The target is bacterial N-acetylglucosamine-1-phosphate uridyltransferase / glucosamine-1-phosphate N-acetyltransferase.

Target sequence: MAITNCSIAPDARIFQPDLVNLYGCSIGAGSRIGAFVEIQAGCTVGARCKISSHSFLCEGVTLEDEVFVGHGVMFTNDRFPSSTNPDGSLKGADDWCCEPVHVGRGASIGTNATVLPGLRIGTGALVGAGAVVTRDVPDHAIVAGVPARIVGDRRHAPPPADASQLQTGGRA

Starting minibinder sequence: RLRDLKVGENLAYENDKGQRQMAIKSKKGYVFLKDVDRDEKTGLSTYQQVAPFETVEDLLKAI

In silico complex, binder last:
């Protein structure tokens, strides 16, 4: 675990700096990084983001400001992955095409979501926990499921209930 | 000062040898990084984690 060739804003917080693997990335002002997070080269984390523990930002991911990334979120950037070239040799750095993911300002990505290569998650979107995002997510859309489908609009939905408080019932 | 940092906070500073560095407070102590490149257009520094023996004097000031 190491921090190598990173730009880190003065008021960013890396809560377990000995338990992260950050390299070639930038961490914006006020952003918070949990334990066991890996952020690969070419990633940009904007201001006031939260990246919860065990999440993985593959090469090229851009998070705009105020993005929330839940626990164990997996970004991907190689649409047709394979270990070997057609001739049987191991693939090297020049043998694949990075299709980076972009996450718009204020979007929230729930715990254990998977985001497929080359996608845009729109401003203010909400990706449900456990979702597999296979298509671009429109601004303010709420998506859920495998494959993720639009189930609402965040501007018109009540705040999600905290899972720890599921027994509080409905709204008064 | 380094000893005023709360867990997860960082401080960019210049040590007694004139080297630009950053410390990040962990639960067990500090992670130290050296400034290896400064972007003159943005004023932002690029940091690389250093071995603890390279920062013993800075650590002693923090405890």
């Amino acid at each position: 675990m190491a921090i190598t060739n990173c730009s880190i804003a003065p008021d960013a917080r890396i809560f377990q700096p000995d338990l992260v693997n950050l390299y070639g990335c930038s961490i914006g002002a006020g952003s918070r990084i949990g334990a066991f997070v890996e952020i690969q080269a070419g990633c940009t984390v904007g201001a006031r983001c939260k990246i919860s523990s065990h999440s993985f930002l593959c090469e090229g991911v851009t998070l705009e400001d105020e993005v929330f990334v839940g626990h164990g979120v997996m970004f991907t950037n190689d649409r047709f992955p394979s270990s070997t070239n057609p001739d049987g040799s191991l693939k090297g750095a020049d043998d694949w095409c990075c299709e980076p993911v972009h996450v718009g300002r204020g979007a929230s990505i729930g715990t254990n979501a998977t985001v497929l290569p080359g996608l845009r998650i729109g401003t203010g979107a909400l990706v449900g926990a456990g979702a597999v995002v296979t298509r671009d997510v429109p601004d303010h859309a709420i998506v859920a499921g495998v494959p993720a489908r639009i189930v609402g609009d965040r501007r018109h939905a009540p705040p999600p209930a905290d899972a720890s408080q599921l027994q509080t019932g409905g709204r008064a | 000062r380094l000893r005023d940092l709360k867990v997860g906070e960082n401080l960019a500073y210049e040590n007694d040898k004139g080297q630009r560095q950053m410390a990040i407070k962990s639960k067990k102590g500090y992670v130290f990084l050296k400034d290896v490149d400064r972007d003159e257009k943005t004023g932002l520094s690029t940091y690389q984690q250093v071995a603890p023996f390279e920062t013993v004097e800075d650590l002693l000031k923090a405890i």

Every structure and every shift in binding described here is predicted by a computational model, and none is measured.

## Mutant 1: I24K and L44H

In the binder's second strand, I24 rests on target P17, while L44 in the fourth strand grazes target S7. What happens when I24K and L44H make both more polar?

Prediction: The mutant ranks lower, so the starting design stays. The model cannot place it reliably on the target. A charged lysine may suit the proline ring less well than isoleucine does, but either change could be responsible.

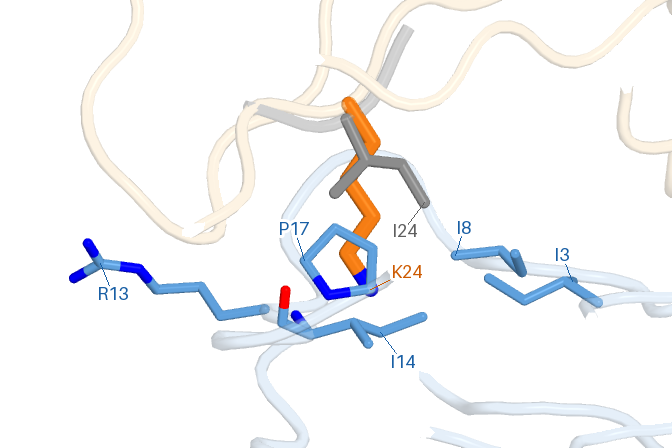
I24K, laid onto the earlier design's pose near target I14 and P17, with the old side chain gray, the new one orange and target residues blue. Dashes in these pictures mark polar contacts in a single prediction; the discussion ignores those that don't recur across predictions.

## Mutant 2: K6R and Q48R

Binder K6 lies in a loop and just reaches target R13. Q48, in the fourth strand, sits against target T4. How does arginine fare at both positions?

Prediction: Computed binding goes down, and both changes are dropped. The new contacts are uncertain. Arginine may fit poorly beside the small T4, though this pair cannot separate the two effects.

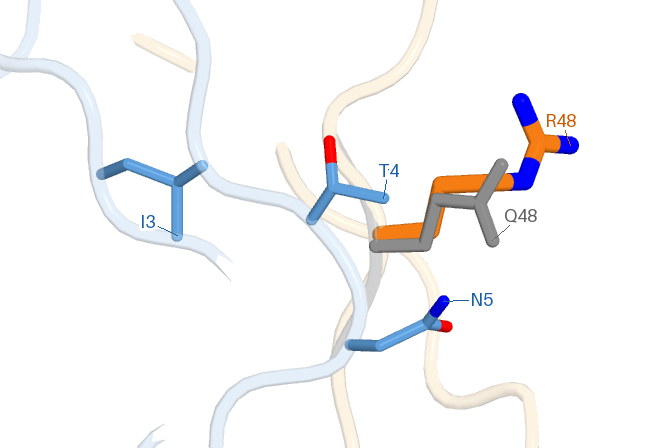
Q48R beside target I3, T4 and N5.

## Mutant 3: T46F

T46, in the binder's fourth strand, leans on target N5. What does trading this small polar side chain for an aromatic ring do?

Prediction: T46F is disfavored by the calculation, and threonine stays. No dependable binding arrangement emerges, so the contacts cannot explain why the ring is unwelcome in this design.

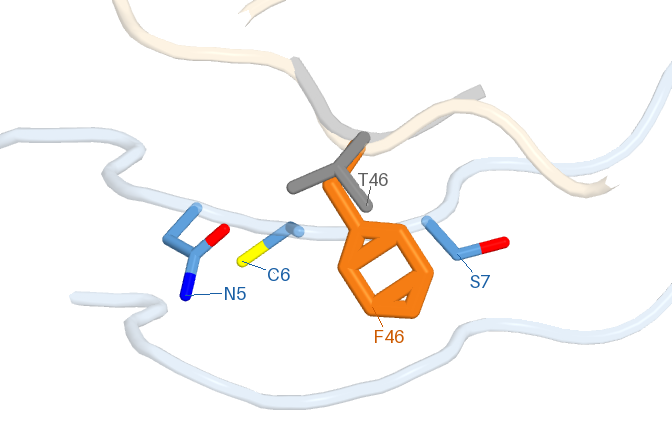
T46F with target N5, C6 and S7.

## Mutant 4: S45A

The neighboring binder residue, S45, brushes target C6, S7 and I8. Does it matter if S45A removes its hydroxyl?

Prediction: The effect is negative, and the change is discarded. The mutant's placement is unresolved. Since serine's contacts are so light, the cause might lie in how a polar residue here supports the binder's own strand.

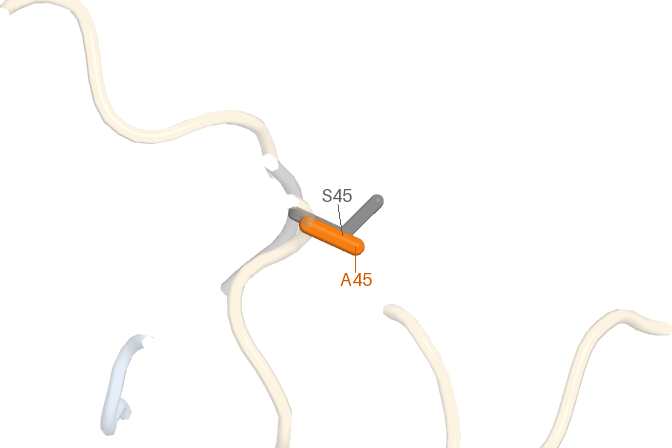
S45A, with no target residue near enough to show.

## Mutant 5: Q48L

Binder Q48 meets target T4, which offers both a methyl group and a hydroxyl. How does a purely hydrophobic partner, leucine, compare?

Prediction: Q48L ranks lower and is set aside, with no trustworthy picture of its contacts. The lost amide or the branched shape may be a poor match for this stretch of target strand.

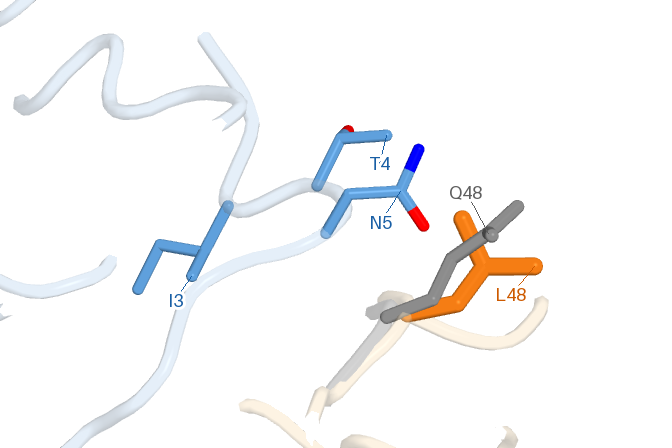
Q48L next to target I3, T4 and N5.

## Mutant 6: E9M and L33R

E9, in the binder's first strand, lies against target R13, and L33, in the third, against target I3. What follows when E9M removes one charge and L33R adds another?

Prediction: The calculation disfavors the pair, and neither is kept. The model settles on no clear complex. Plausibly, methionine gives up an attraction to the positive R13, or arginine spoils a hydrophobic match with I3.

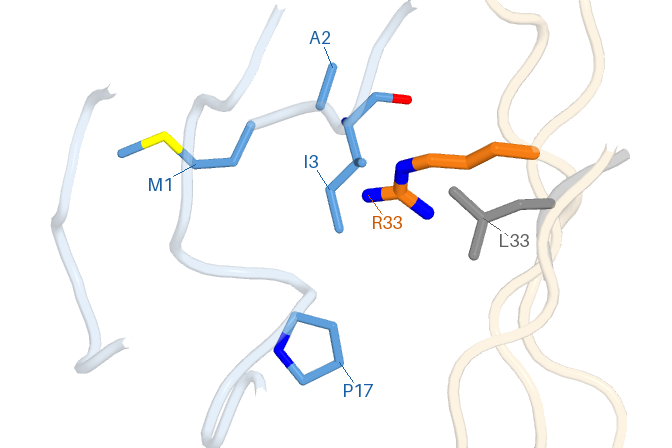
L33R near target M1, A2, I3 and P17.

## Mutant 7: Q48R

Binder Q48, the partner of target T4, again becomes arginine, now with binder K6 untouched. What does Q48R do alone?

Prediction: Computed binding goes down, leaving the starting sequence as the best design so far. Q48R is therefore enough to cause a loss. Its contacts are unknown, but a long, charged side chain may be hard to accommodate where the binder and target strands meet.

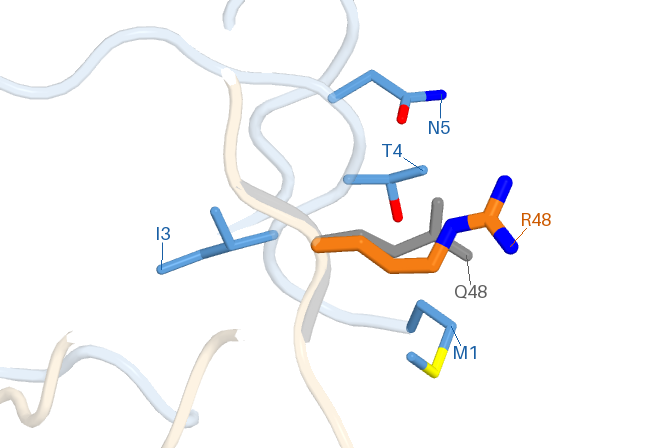
Q48R with target M1, I3, T4 and N5.

## Mutant 8: Q48N and P52K

Q48N shortens the binder side chain on target T4 by one carbon and keeps its amide. P52K replaces a fourth-strand proline that has no lasting target contact. How does this combination rank?

Prediction: It ranks higher, and both changes are carried forward. Binder N48 still touches T4 and adds a hydrogen bond to the backbone of target N5, while K52 reaches target D18. Binder T46 gains a hydrogen bond to N5 and contacts with target C6 and S7, although binder V31 loses touch with D18.

The shorter amide may be better placed to meet the backbone, and lysine complements an acidic residue. Neither change is tested alone, so the credit cannot be divided.

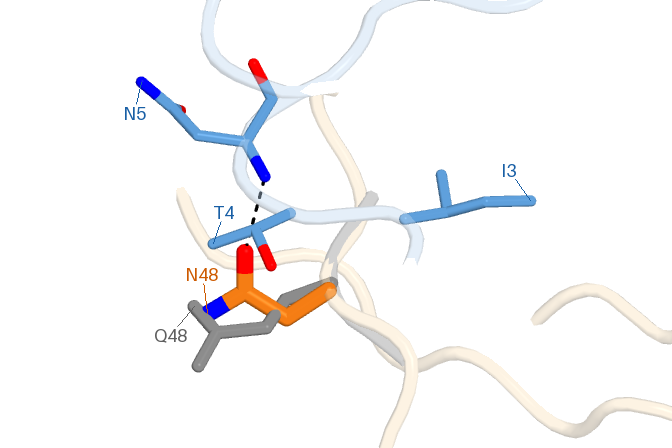
Q48N alongside target I3, T4 and N5.

## Mutant 9: N10W and Q49F

N10, in the binder's first strand, touches target P10 and hydrogen bonds to the backbone of target A9, P10 and A12. Q49, in the fourth, contacts target A2 and I3, bonding to the I3 backbone through both its backbone and its side chain. What if both become aromatic?

Prediction: The effect is strongly negative, and the pair is rejected. No reliable complex is found. Neither ring can reproduce an amide's hydrogen bonding, and both add bulk, but the loss could come mostly from either position.

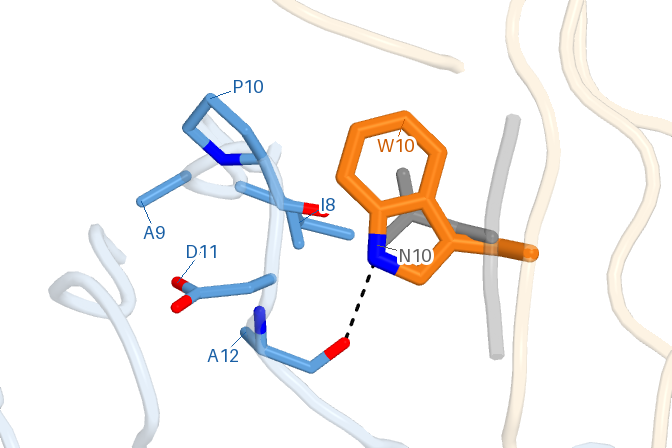
N10W by the target loop from I8 to A12.

## Mutant 10: K25L

K25, in the binder's second strand, only skims target P17. How does a hydrophobic leucine do here?

Prediction: K25L ranks lower, so lysine remains. The slight original contact offers little explanation, and the mutant's position on the target is uncertain.

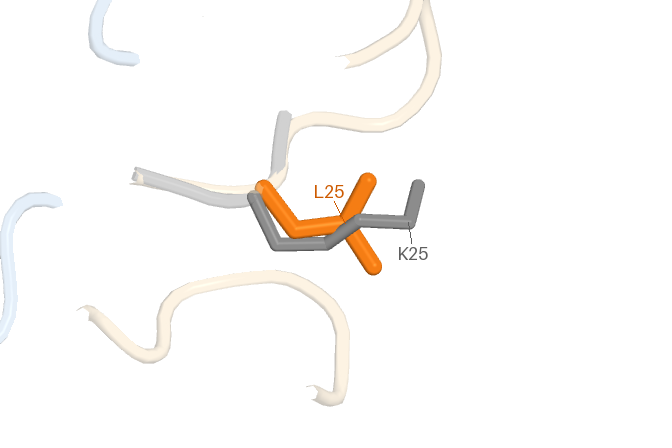
K25L, with no target residue in drawing range.

## Mutant 11: T46F

In the best design so far, binder T46 hydrogen bonds to target N5 and touches C6 and S7. What does T46F do with N48 and K52 present in the binder?

Prediction: Computed binding goes up, and F46 is kept. The ring lies across target N5, C6 and S7, giving up the hydrogen bond, and binder L44 now settles against S7.

The same change is disfavored in mutant 3, so its value depends on the surrounding sequence. Q48N and P52K may seat the fourth strand in a way that gives the ring a surface to cover.

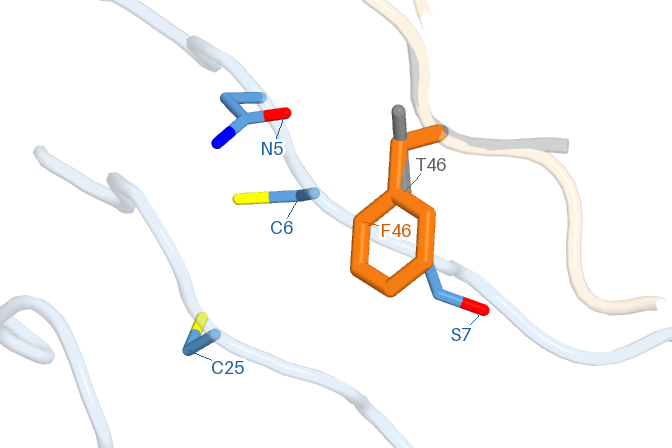
T46F near target N5, C6, S7 and C25.

## Mutant 12: V31I

V31, in the binder's third strand, currently touches target P17. What comes of the extra carbon in V31I?

Prediction: The change is favored by the calculation and joins the design. I31 contacts both P17 and D18 of the target, and binder K52 now forms a salt bridge with D18. The slightly longer side chain probably fills space against this loop and may help align the charge pair.

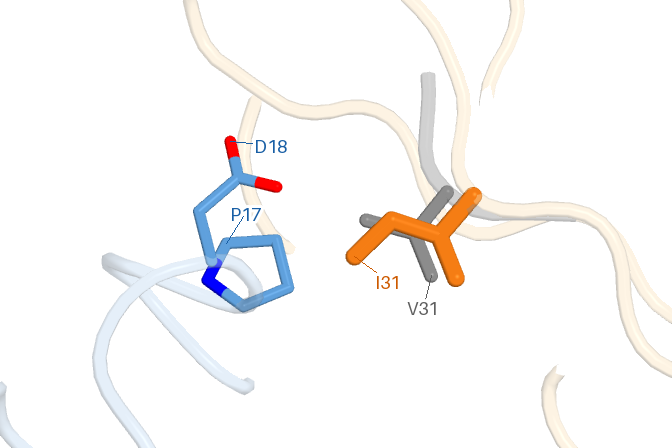
V31I beside target P17 and D18.

## Mutant 13: N10L

Binder N10 now hydrogen bonds to the backbone of target A9. What happens with leucine, which is similar in size but has no amide?

Prediction: Computed binding is essentially unchanged, and N10 stays. L10 rests on target I8, binder A12 gains a contact with target P10, and binder K27 loses its contact with target Q16. New packing may offset what is lost, which suggests that the amide is dispensable here.

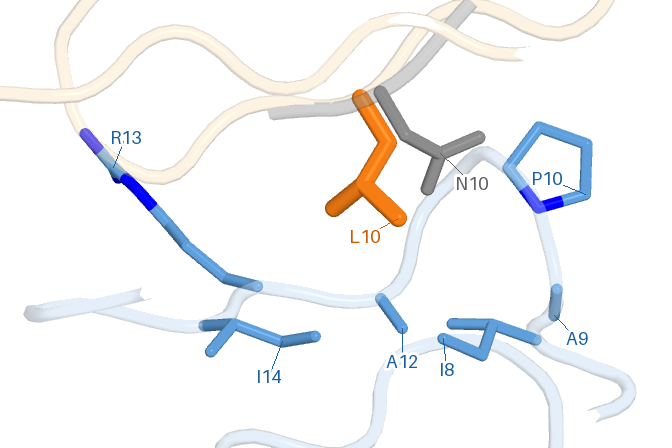
N10L among target I8, A9, P10, A12, R13 and I14.

## Mutant 14: K28S

K28 sits in a binder loop and makes no consistent contact with the target. What is the effect of a small, neutral serine?

Prediction: K28S ranks far lower and is discarded. The model cannot position the mutant with confidence, and direct contacts do not explain the drop. Lysine might influence the loop's shape or provide longer-range attraction to the target.

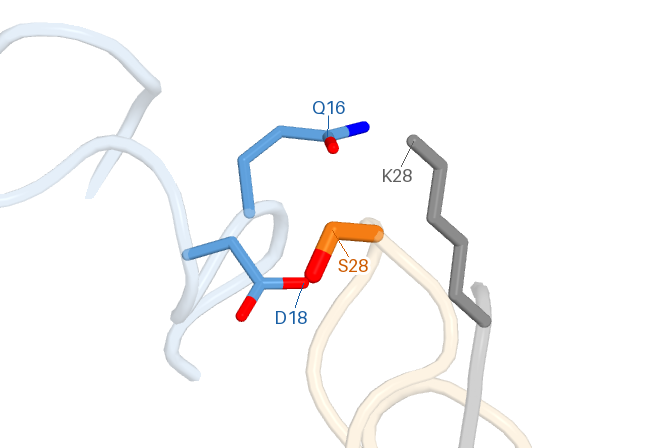
K28S, laid onto the earlier design's pose, with target Q16 and D18.

## Mutant 15: S45E

Binder S45 now uses its backbone to hydrogen bond to target S7. How does a longer, acidic side chain fare here?

Prediction: The effect is roughly neutral, and serine is retained. E45 makes the same backbone bond, which needs no particular side chain. Alanine's poorer showing could reflect a preference for polar residues, but it comes from an earlier design.

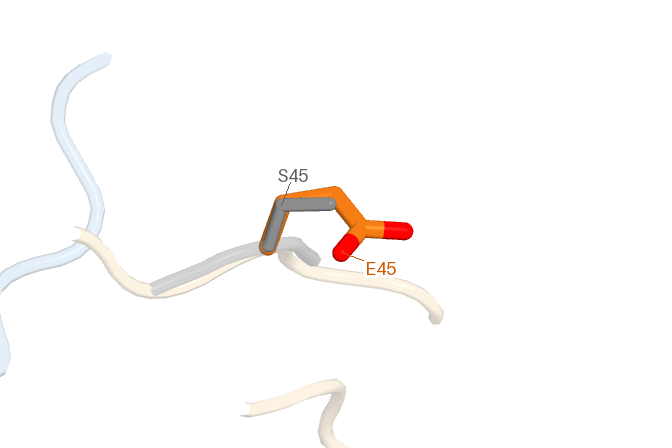
S45E, with no target residue close enough to appear.

## Mutant 16: D35E

D35, in the binder's third strand, has no stable target contact. What happens when D35E lengthens it while preserving its charge?

Prediction: The effect is positive, and E35 is carried forward. It also lacks a stable target contact, so the interface does not explain the gain. Glutamate generally suits strands better than aspartate and may steady the binder's sheet.

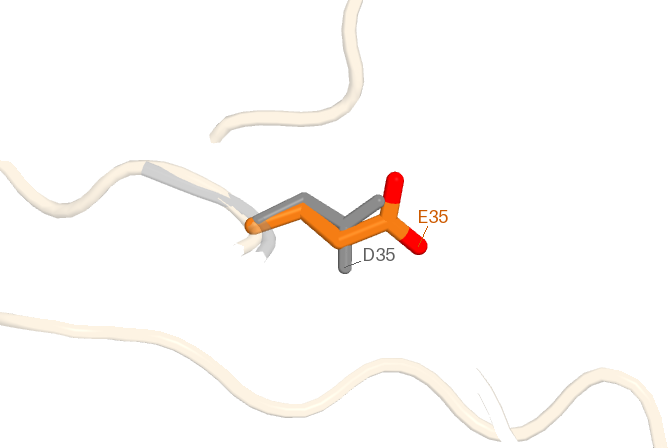
D35E, with no target residue near enough to draw.

## Mutant 17: E14K

E14, in the binder's first strand, has no persistent partner on the target. Does reversing its charge with E14K matter?

Prediction: The mutant ranks about the same and is not adopted. K14 finds no partner either, and binder L44 loses its contact with target S7. Neither that contact nor the charge at this position appears decisive.

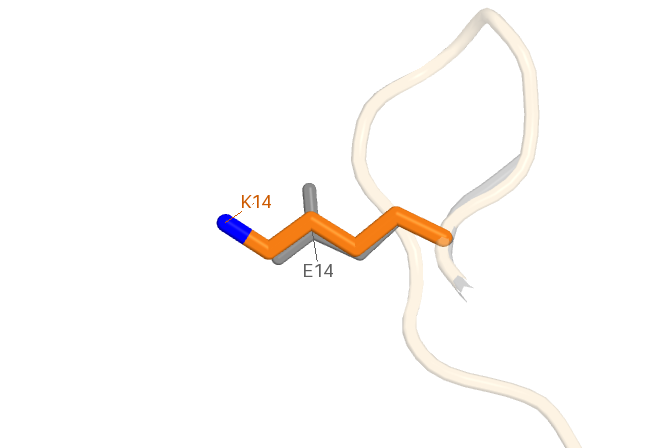
E14K, with no target residue close enough to include.

## What the target wants from a binder

The best design overall carries V31I, D35E, T46F, Q48N and P52K. It ranks far higher than the start in predicted binding, and its interface is modelled with confidence.

Final sequence: RLRDLKVGENLAYENDKGQRQMAIKSKKGYIFLKEVDRDEKTGLSFYNQVAKFETVEDLLKAI

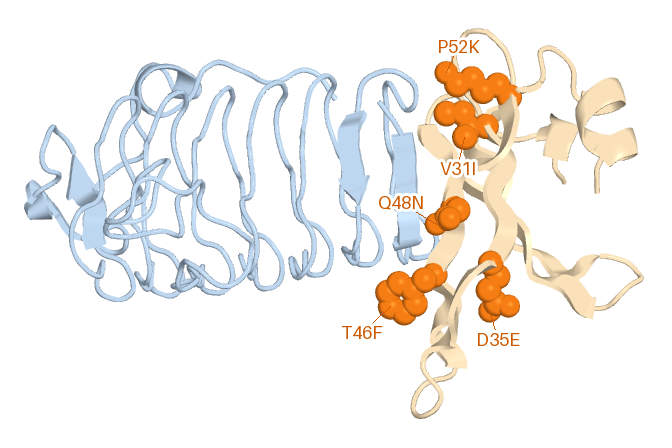
The whole final complex, with the target pale blue, the binder pale orange and side chains that differ from the start as orange spheres.

The predictions favor a binder that pairs its backbone with the target's. Binder Y47 bonds to target N5 and C6, Q49 to target I3, and G8 to target I14. Along the target strand, the preferred design has a short amide at binder position 48, introduced together with lysine at 52. Phenylalanine at 46 is favored only with that pair in place.

Around target P17 and D18, the predictions favor hydrophobic packing from binder I24 and I31, with the positive K52 meeting the aspartate. Binder L33 and M22 cover target I3 and I8, and binder E9 lies against target R13. Binder position 10 accepts either asparagine for hydrogen bonding or leucine for packing.

The calculation argues against arginine or leucine at binder position 48, against S45A in the starting design, and against K25L and especially K28S. It also disfavors I24K with L44H, E9M with L33R and, strongly, N10W with Q49F, although these are judged only as pairs. Residues without steady target contact deserve attention too, as the predictions favor lysine at binder position 28 and glutamate at 35.